Engineer: Our target is the cyanobacterial large ribosomal subunit protein uL29, and the site spans a helical surface and nearby loops.

The target sequence is: MAYRSIAEARNLSDEELTAEITSAKQKLFQLRLAQTTGRLEKPHEFKHTRRWVAQLLTIQTERQKGIVRKTTSNIGA

The starting antibody Fv is: VH: EVQLVESGGGLVQPGGSLRLSCAASGFDFSGAKIHWVRKAPGKGLEWVARIYVPHDITRYADSVKGRFTISADTSKNTAYLQMNSLRAEDTAVYYCSREDFEVPNGLAYWGQGTLVTVSS VL: DIQMTQSPSSLSASVGDRVTITCRASQDIDDFLAWYQEKPGKAPKLLIYSADTLQSGVPSRFSGSRSGTDFTLTISSLQPEDFATYYCQQNVRGSMTFGQGTKVEIK

Analyst: All structures and binding outcomes here are computed, not measured. Numbering is sequential along each chain; antibody residues carry VH or VL, and all others are the target's. Each candidate is compared with its parent, the best design so far.

Engineer: Does VH Ile57Val with VL Asp31Leu and Tyr49Arg outperform the starting design?

Analyst: No, it is predicted to underperform. VH Val57 still rests against Glu15 and Glu16, but VL Leu31 loses the aspartate's contact with Lys70, and VL Arg49 finds no partner. The pose shifts, and removing an acid beside a lysine may contribute to the loss.

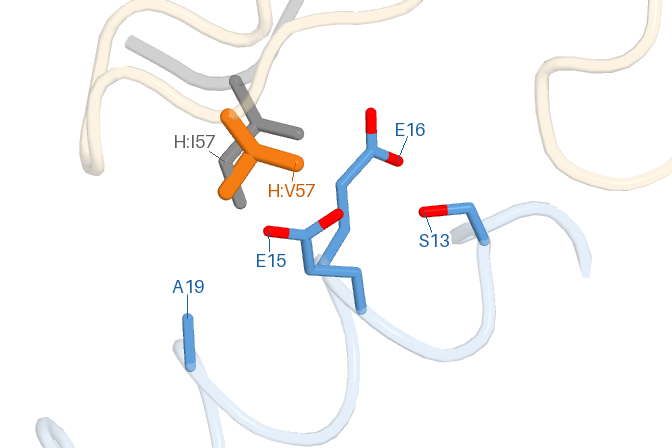
VH Ile57Val beside Glu15 and Glu16, with the old side chain gray, the new one orange and target residues blue. The close-ups each come from a single predicted structure, whose polar contacts are dashed; only those that persist from model to model count as bonds in the text.

Engineer: Where does VH Lys33Phe and Ile57Val with VL Phe32Met stand?

Analyst: Behind the parent in predicted binding. VH Lys33 forms a salt bridge with Glu16 and a hydrogen bond to the Asn11 backbone. Phenylalanine trades both for packing against Leu12, probably a poor exchange. The other mutations alter contacts little.

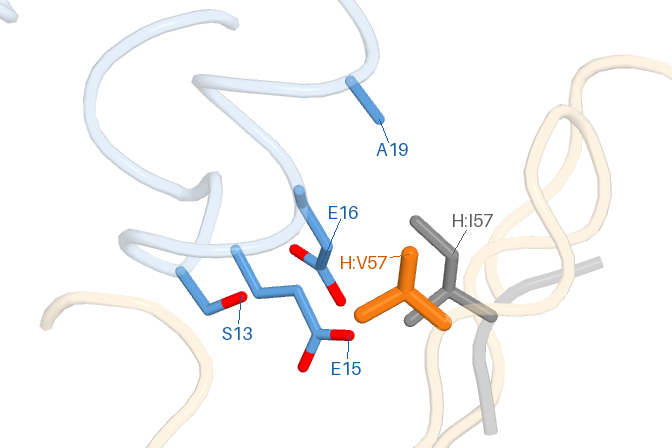
VH Ile57Val near Ser13, Glu15, Glu16 and Ala19.

Engineer: Do VH Gly31Tyr and Pro104Tyr with VL Ser50Glu make a better binder?

Analyst: No, predicted binding is about the same, so the parent stays. VH Tyr31 reaches Arg4 and VH Tyr104 reaches Ala7, but the pose shifts and VH Lys33 loses its salt bridge, perhaps cancelling those gains.

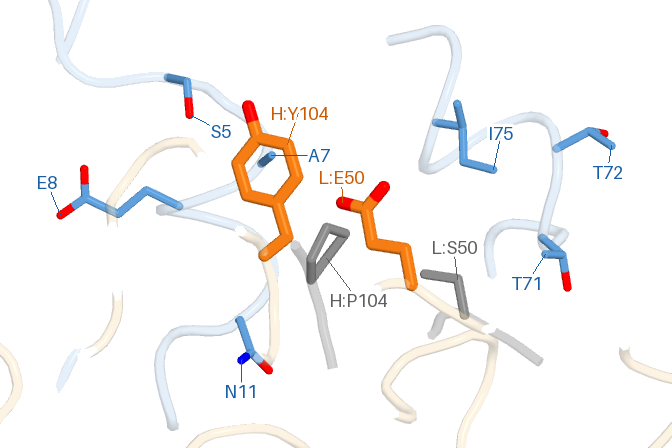
VH Pro104Tyr and VL Ser50Glu, with Ala7, Asn11, Thr71 and Thr72.

Engineer: Does binding survive VH Val53Ile and VL Phe32Met intact?

Analyst: Yes, and it is predicted to improve, making this the new parent. Neither new side chain holds a lasting contact with the target, so the contacts don't explain the gain.

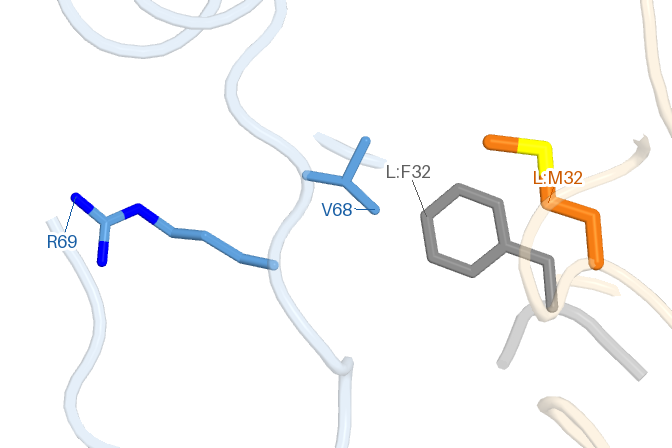
VL Phe32Met, with Val68 and Arg69.

Engineer: VH Arg50Lys with VL Asp30Gln and Gly94Tyr would impair recognition. True?

Analyst: Not true; modelled recognition improves, and all three carry forward. VH Lys50 keeps the salt bridge to Glu16, VL Gln30 stays against Val68, and VL Tyr94 has no stable partner. VH Lys33 gains packing against Glu16, which may help, but no single mutation can take credit.

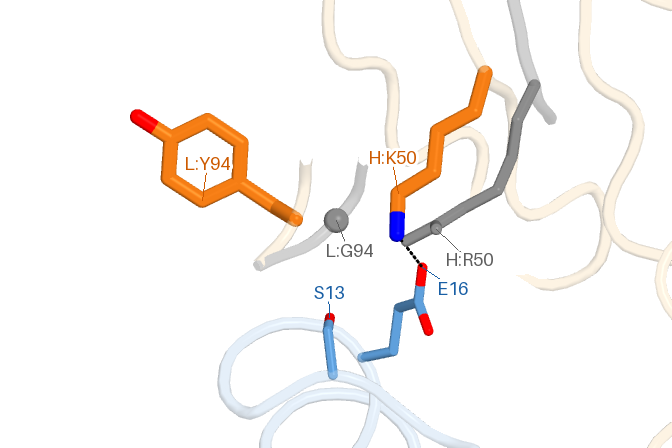
VH Arg50Lys and VL Gly94Tyr, with Ser13 and Glu16.

Engineer: Does VH His55Gln and Arg59Gly with VL Tyr49Leu outperform this parent?

Analyst: No, it is predicted to underperform badly. VH Gln55 keeps the histidine's contacts and adds a hydrogen bond to Ser23, but VH Gly59 gives up a salt bridge to Glu15. That loss and a shifted pose plausibly outweigh the new bond.

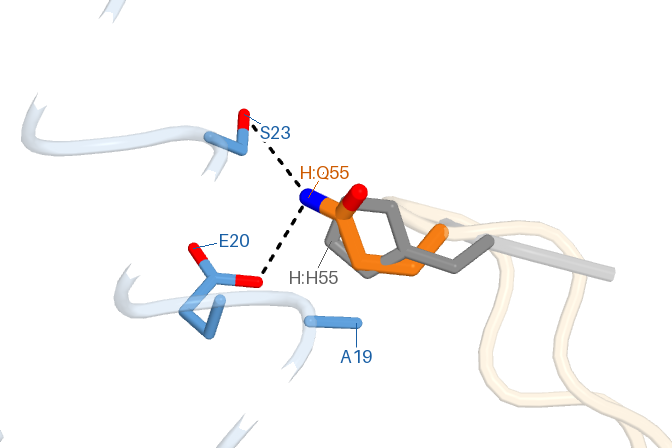
VH His55Gln beside Ala19, Glu20 and Ser23.

Engineer: Where does VH His55Leu with VL Gln55His and Tyr94Gly stand?

Analyst: Ahead in predicted binding, and it becomes the parent. VH Leu55 loses the hydrogen bond to Glu20 but extends its packing from Ala19 and Glu20 to Ser23, suggesting this helical patch suits a nonpolar side chain. VL His55 makes no lasting contact and the restored VL Gly94 only grazes Ser13, though either could contribute.

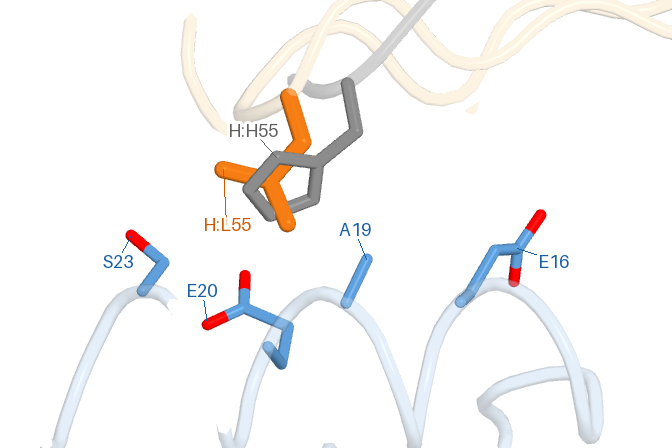
VH His55Leu beside Ala19, Glu20 and Ser23.

Engineer: Do VH Pro54Ile and Phe101Pro with VL Arg93Tyr make a better binder?

Analyst: No, a far worse one by prediction. VH Phe101 covers Ala7, Glu8 and Asn11, whereas proline reaches only Glu8. Packing against Glu20 and Ser23 also thins, and new contacts, including VL Tyr93 against Arg63, apparently cannot compensate.

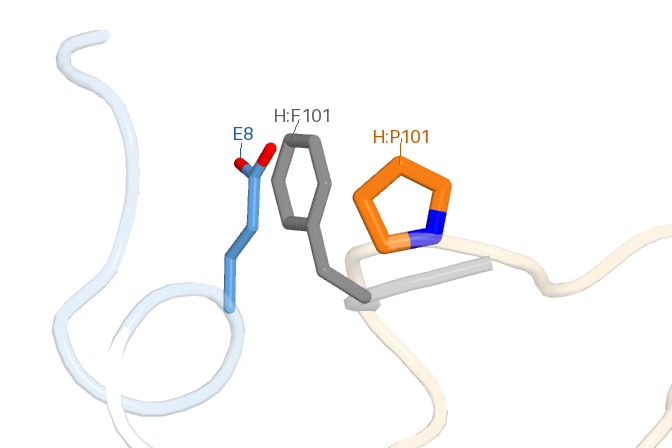
VH Phe101Pro near Glu8, with the old binder laid onto the new pose.

Engineer: Does binding survive VH Lys33Leu, Phe101Leu and Pro104Ala intact?

Analyst: No, computed binding weakens sharply. VH Leu33 cannot make the lysine's bonds to Asn11 and Glu16, VH Leu101 loses Ala7, and VH Ala104 lets go of Thr71 and Thr72. Any of these could matter.

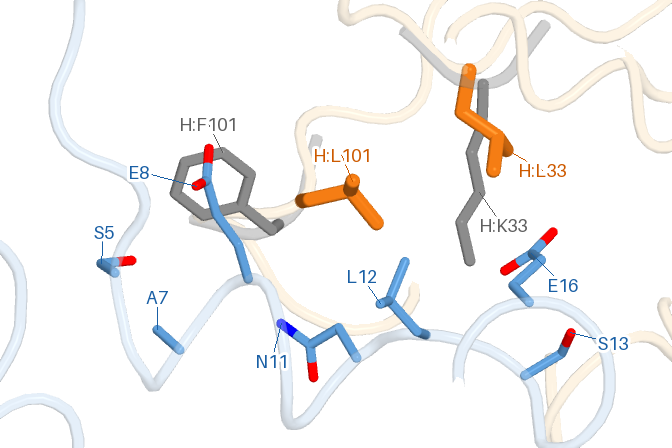
VH Phe101Leu and Lys33Leu, with Ala7, Glu8, Asn11 and Glu16.

Engineer: VH Pro104Thr with VL Ser50His would impair recognition. True?

Analyst: True, predicted recognition suffers. VH Thr104 replaces packing against Thr71 and Thr72 with hydrogen bonds, while VL His50 replaces a backbone hydrogen bond to Lys70 with packing. New hydrogen bonds may not repay the cost of displacing water.

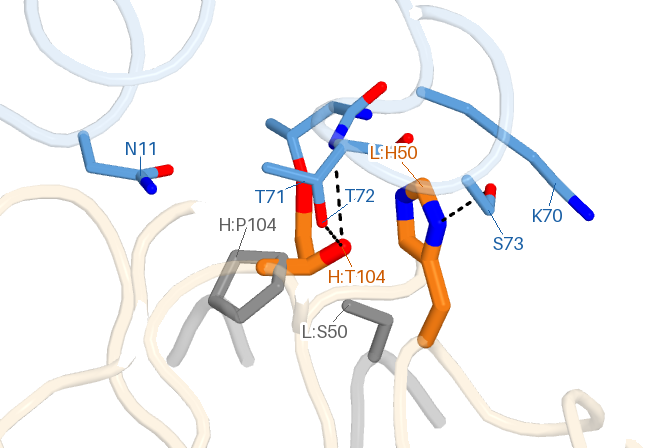
VH Pro104Thr and VL Ser50His, with Lys70, Thr71 and Thr72.

Engineer: Does VH Tyr52Leu and Arg59Glu with VL Gly94Arg outperform the parent?

Analyst: No, it is predicted to do far worse, with no reliable pose to inspect. In the parent, VH Tyr52 lies against Leu12, Glu16 and Glu20 and hydrogen-bonds to Glu20. Leucine lacks its ring and hydroxyl, and VH Glu59 might repel Glu15.

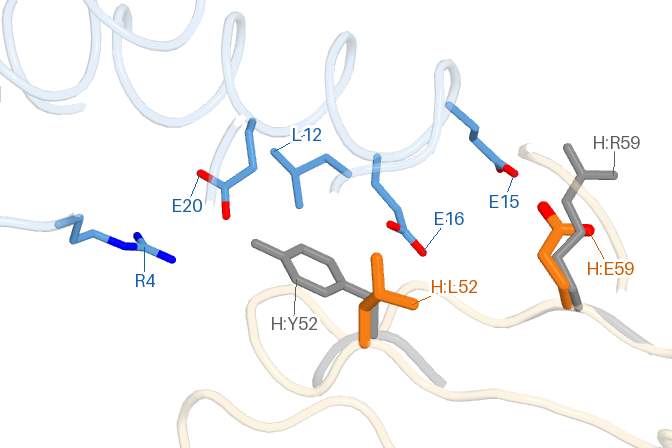
VH Tyr52Leu and Arg59Glu laid onto the parent's pose, with Leu12, Glu15, Glu16 and Glu20.

Engineer: Where does VH Lys33Phe and Glu99Asn with VL Met96Ile stand?

Analyst: Far behind in modelled binding. VH Phe33 sits against Asn11, Leu12 and Glu16 but offers neither charge nor a side-chain hydrogen bond, which this spot seems to favor. The other two positions scarcely engage the target, and packing is lost elsewhere.

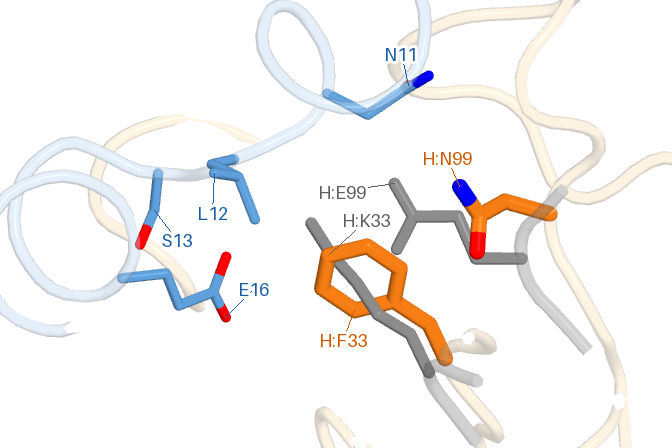
VH Lys33Phe and Glu99Asn, with Asn11, Leu12 and Glu16.

Engineer: Do VH Lys33Arg and Glu102Tyr make a better binder?

Analyst: No, the prediction is a much worse one. VH Arg33 keeps both of the lysine's bonds, and VH Tyr102 adds packing against Ala7 and Asn74. VH Leu55 slips off Ser23, but the contacts hardly explain so large a drop.

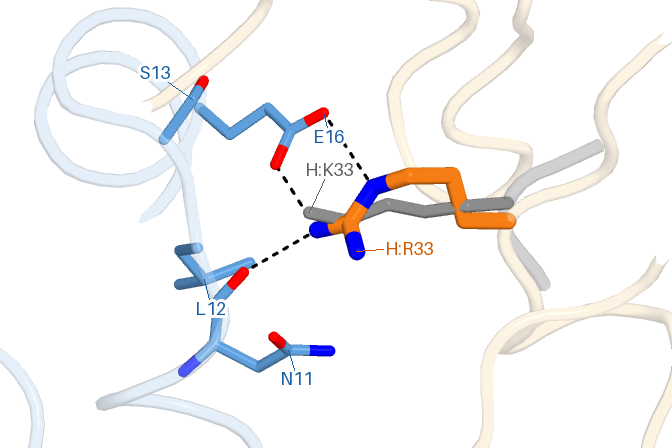
VH Lys33Arg beside Asn11 and Glu16.

Engineer: Does binding survive VL Asp31Thr and Tyr49Thr intact?

Analyst: No, it is expected to weaken. In the parent, VL Asp31 and VL Asp52 both form salt bridges with Lys70, and both bridges vanish. That seems likelier to matter than losing VL Tyr49's faint touch on Thr72.

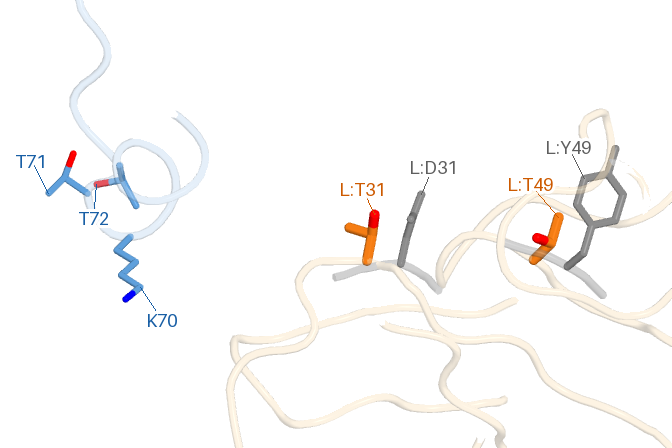
VL Asp31Thr and Tyr49Thr, with Lys70, Thr71 and Thr72.

Engineer: VH Tyr52Thr and Pro54Val with VL Ser50Gly would impair recognition. True?

Analyst: True, and the predicted loss is large. The pose is too uncertain to read, but threonine is probably too short to span Leu12, Glu16 and Glu20 as VH Tyr52 does.

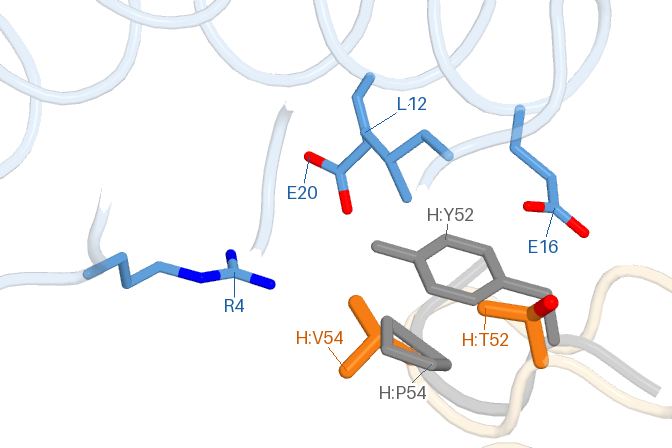
VH Tyr52Thr and Pro54Val laid onto the parent's pose, with Leu12, Glu16 and Glu20.

Engineer: Does VH Tyr52Lys with VH Arg59Tyr outperform the parent?

Analyst: No, it falls far short in the prediction, again without a trustworthy pose. Lysine might seem suited to the nearby glutamates, but this candidate removes both the ring against Leu12 and the charge paired with Glu15.

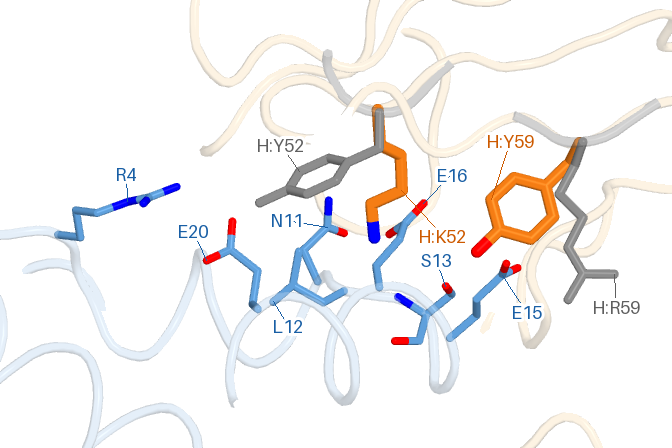
VH Tyr52Lys and Arg59Tyr laid onto the parent's pose, with Leu12, Glu15, Glu16 and Glu20.

Engineer: Where does VH Phe101Leu with VL Arg93Tyr stand?

Analyst: Behind in predicted binding. VH Leu101 keeps Glu8 and gains a backbone hydrogen bond to Asn11, but loses packing against Ala7 and Asn11, suggesting the broad ring fits better. VL Tyr93 gives up only a glancing contact with Ser13.

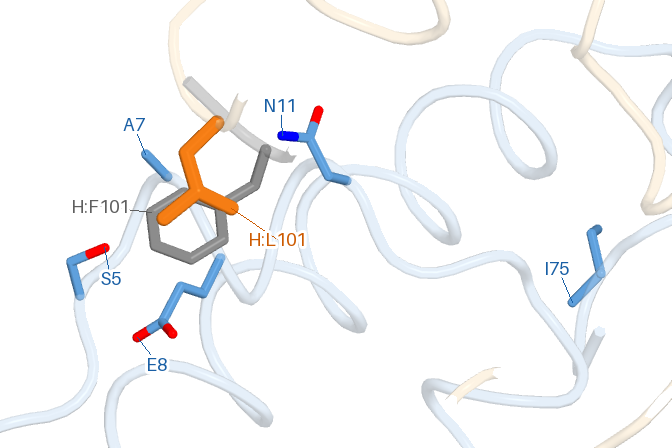
VH Phe101Leu beside Ala7, Glu8 and Asn11.

Engineer: Do VH Phe101Arg and Pro104Asp make a better binder?

Analyst: No, a far worse one as modelled. VH Arg101 forms a salt bridge with Glu8 and VH Asp104 another with Arg69, but packing against Ala7, Asn11, Thr71 and Thr72 disappears. The pose shifts and VL Asp52 loses Lys70. Charge pairs seem a poor substitute for shape here.

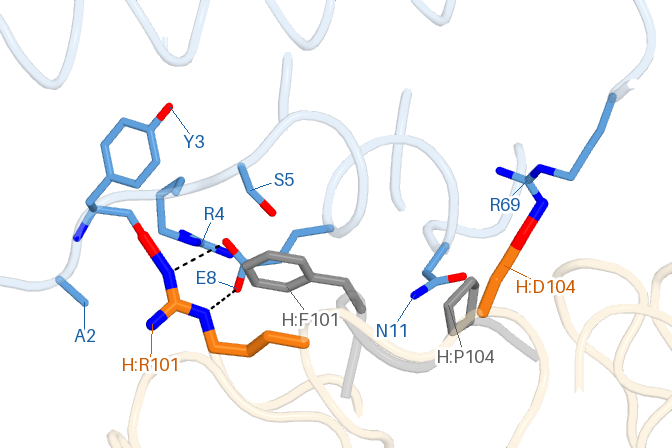
VH Phe101Arg and Pro104Asp near Glu8 and Arg69, with the old binder laid onto the new pose.

Engineer: Which design is best overall?

Analyst: The one carrying VH Arg50Lys, Val53Ile and His55Leu with VL Asp30Gln, Phe32Met and Gln55His. It is predicted to bind far better than the start, with a confidently modelled interface.

Its sequence is: VH: EVQLVESGGGLVQPGGSLRLSCAASGFDFSGAKIHWVRKAPGKGLEWVAKIYIPLDITRYADSVKGRFTISADTSKNTAYLQMNSLRAEDTAVYYCSREDFEVPNGLAYWGQGTLVTVSS VL: DIQMTQSPSSLSASVGDRVTITCRASQDIQDMLAWYQEKPGKAPKLLIYSADTLHSGVPSRFSGSRSGTDFTLTISSLQPEDFATYYCQQNVRGSMTFGQGTKVEIK

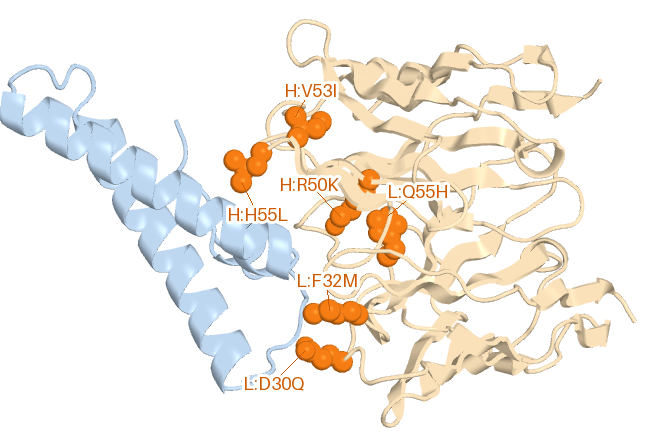
The final complex, with the target pale blue, the binder pale orange and side chains that differ from the start as orange spheres.

Engineer: What does this target want from a binder?

Analyst: The predictions favor positive charges facing its acidic helix: VH Lys33 and VH Lys50 at Glu16, and VH Arg59 at Glu15. They favor aromatic rings at VH Tyr52, whose hydroxyl can bond to Glu20, and VH Phe101, across Ala7, Glu8 and Asn11. Nonpolar VH Leu55 and VH Ile57 line the helix, VH Pro104 meets Thr71 and Thr72, and the acids VL Asp31 and VL Asp52 pair with Lys70.

They argue against removing those charges, replacing either aromatic ring, or trading packing for extra polar bonds. Even arginine at VH position 33 cannot be assumed safe. Because every candidate combines mutations, each preference remains an inference.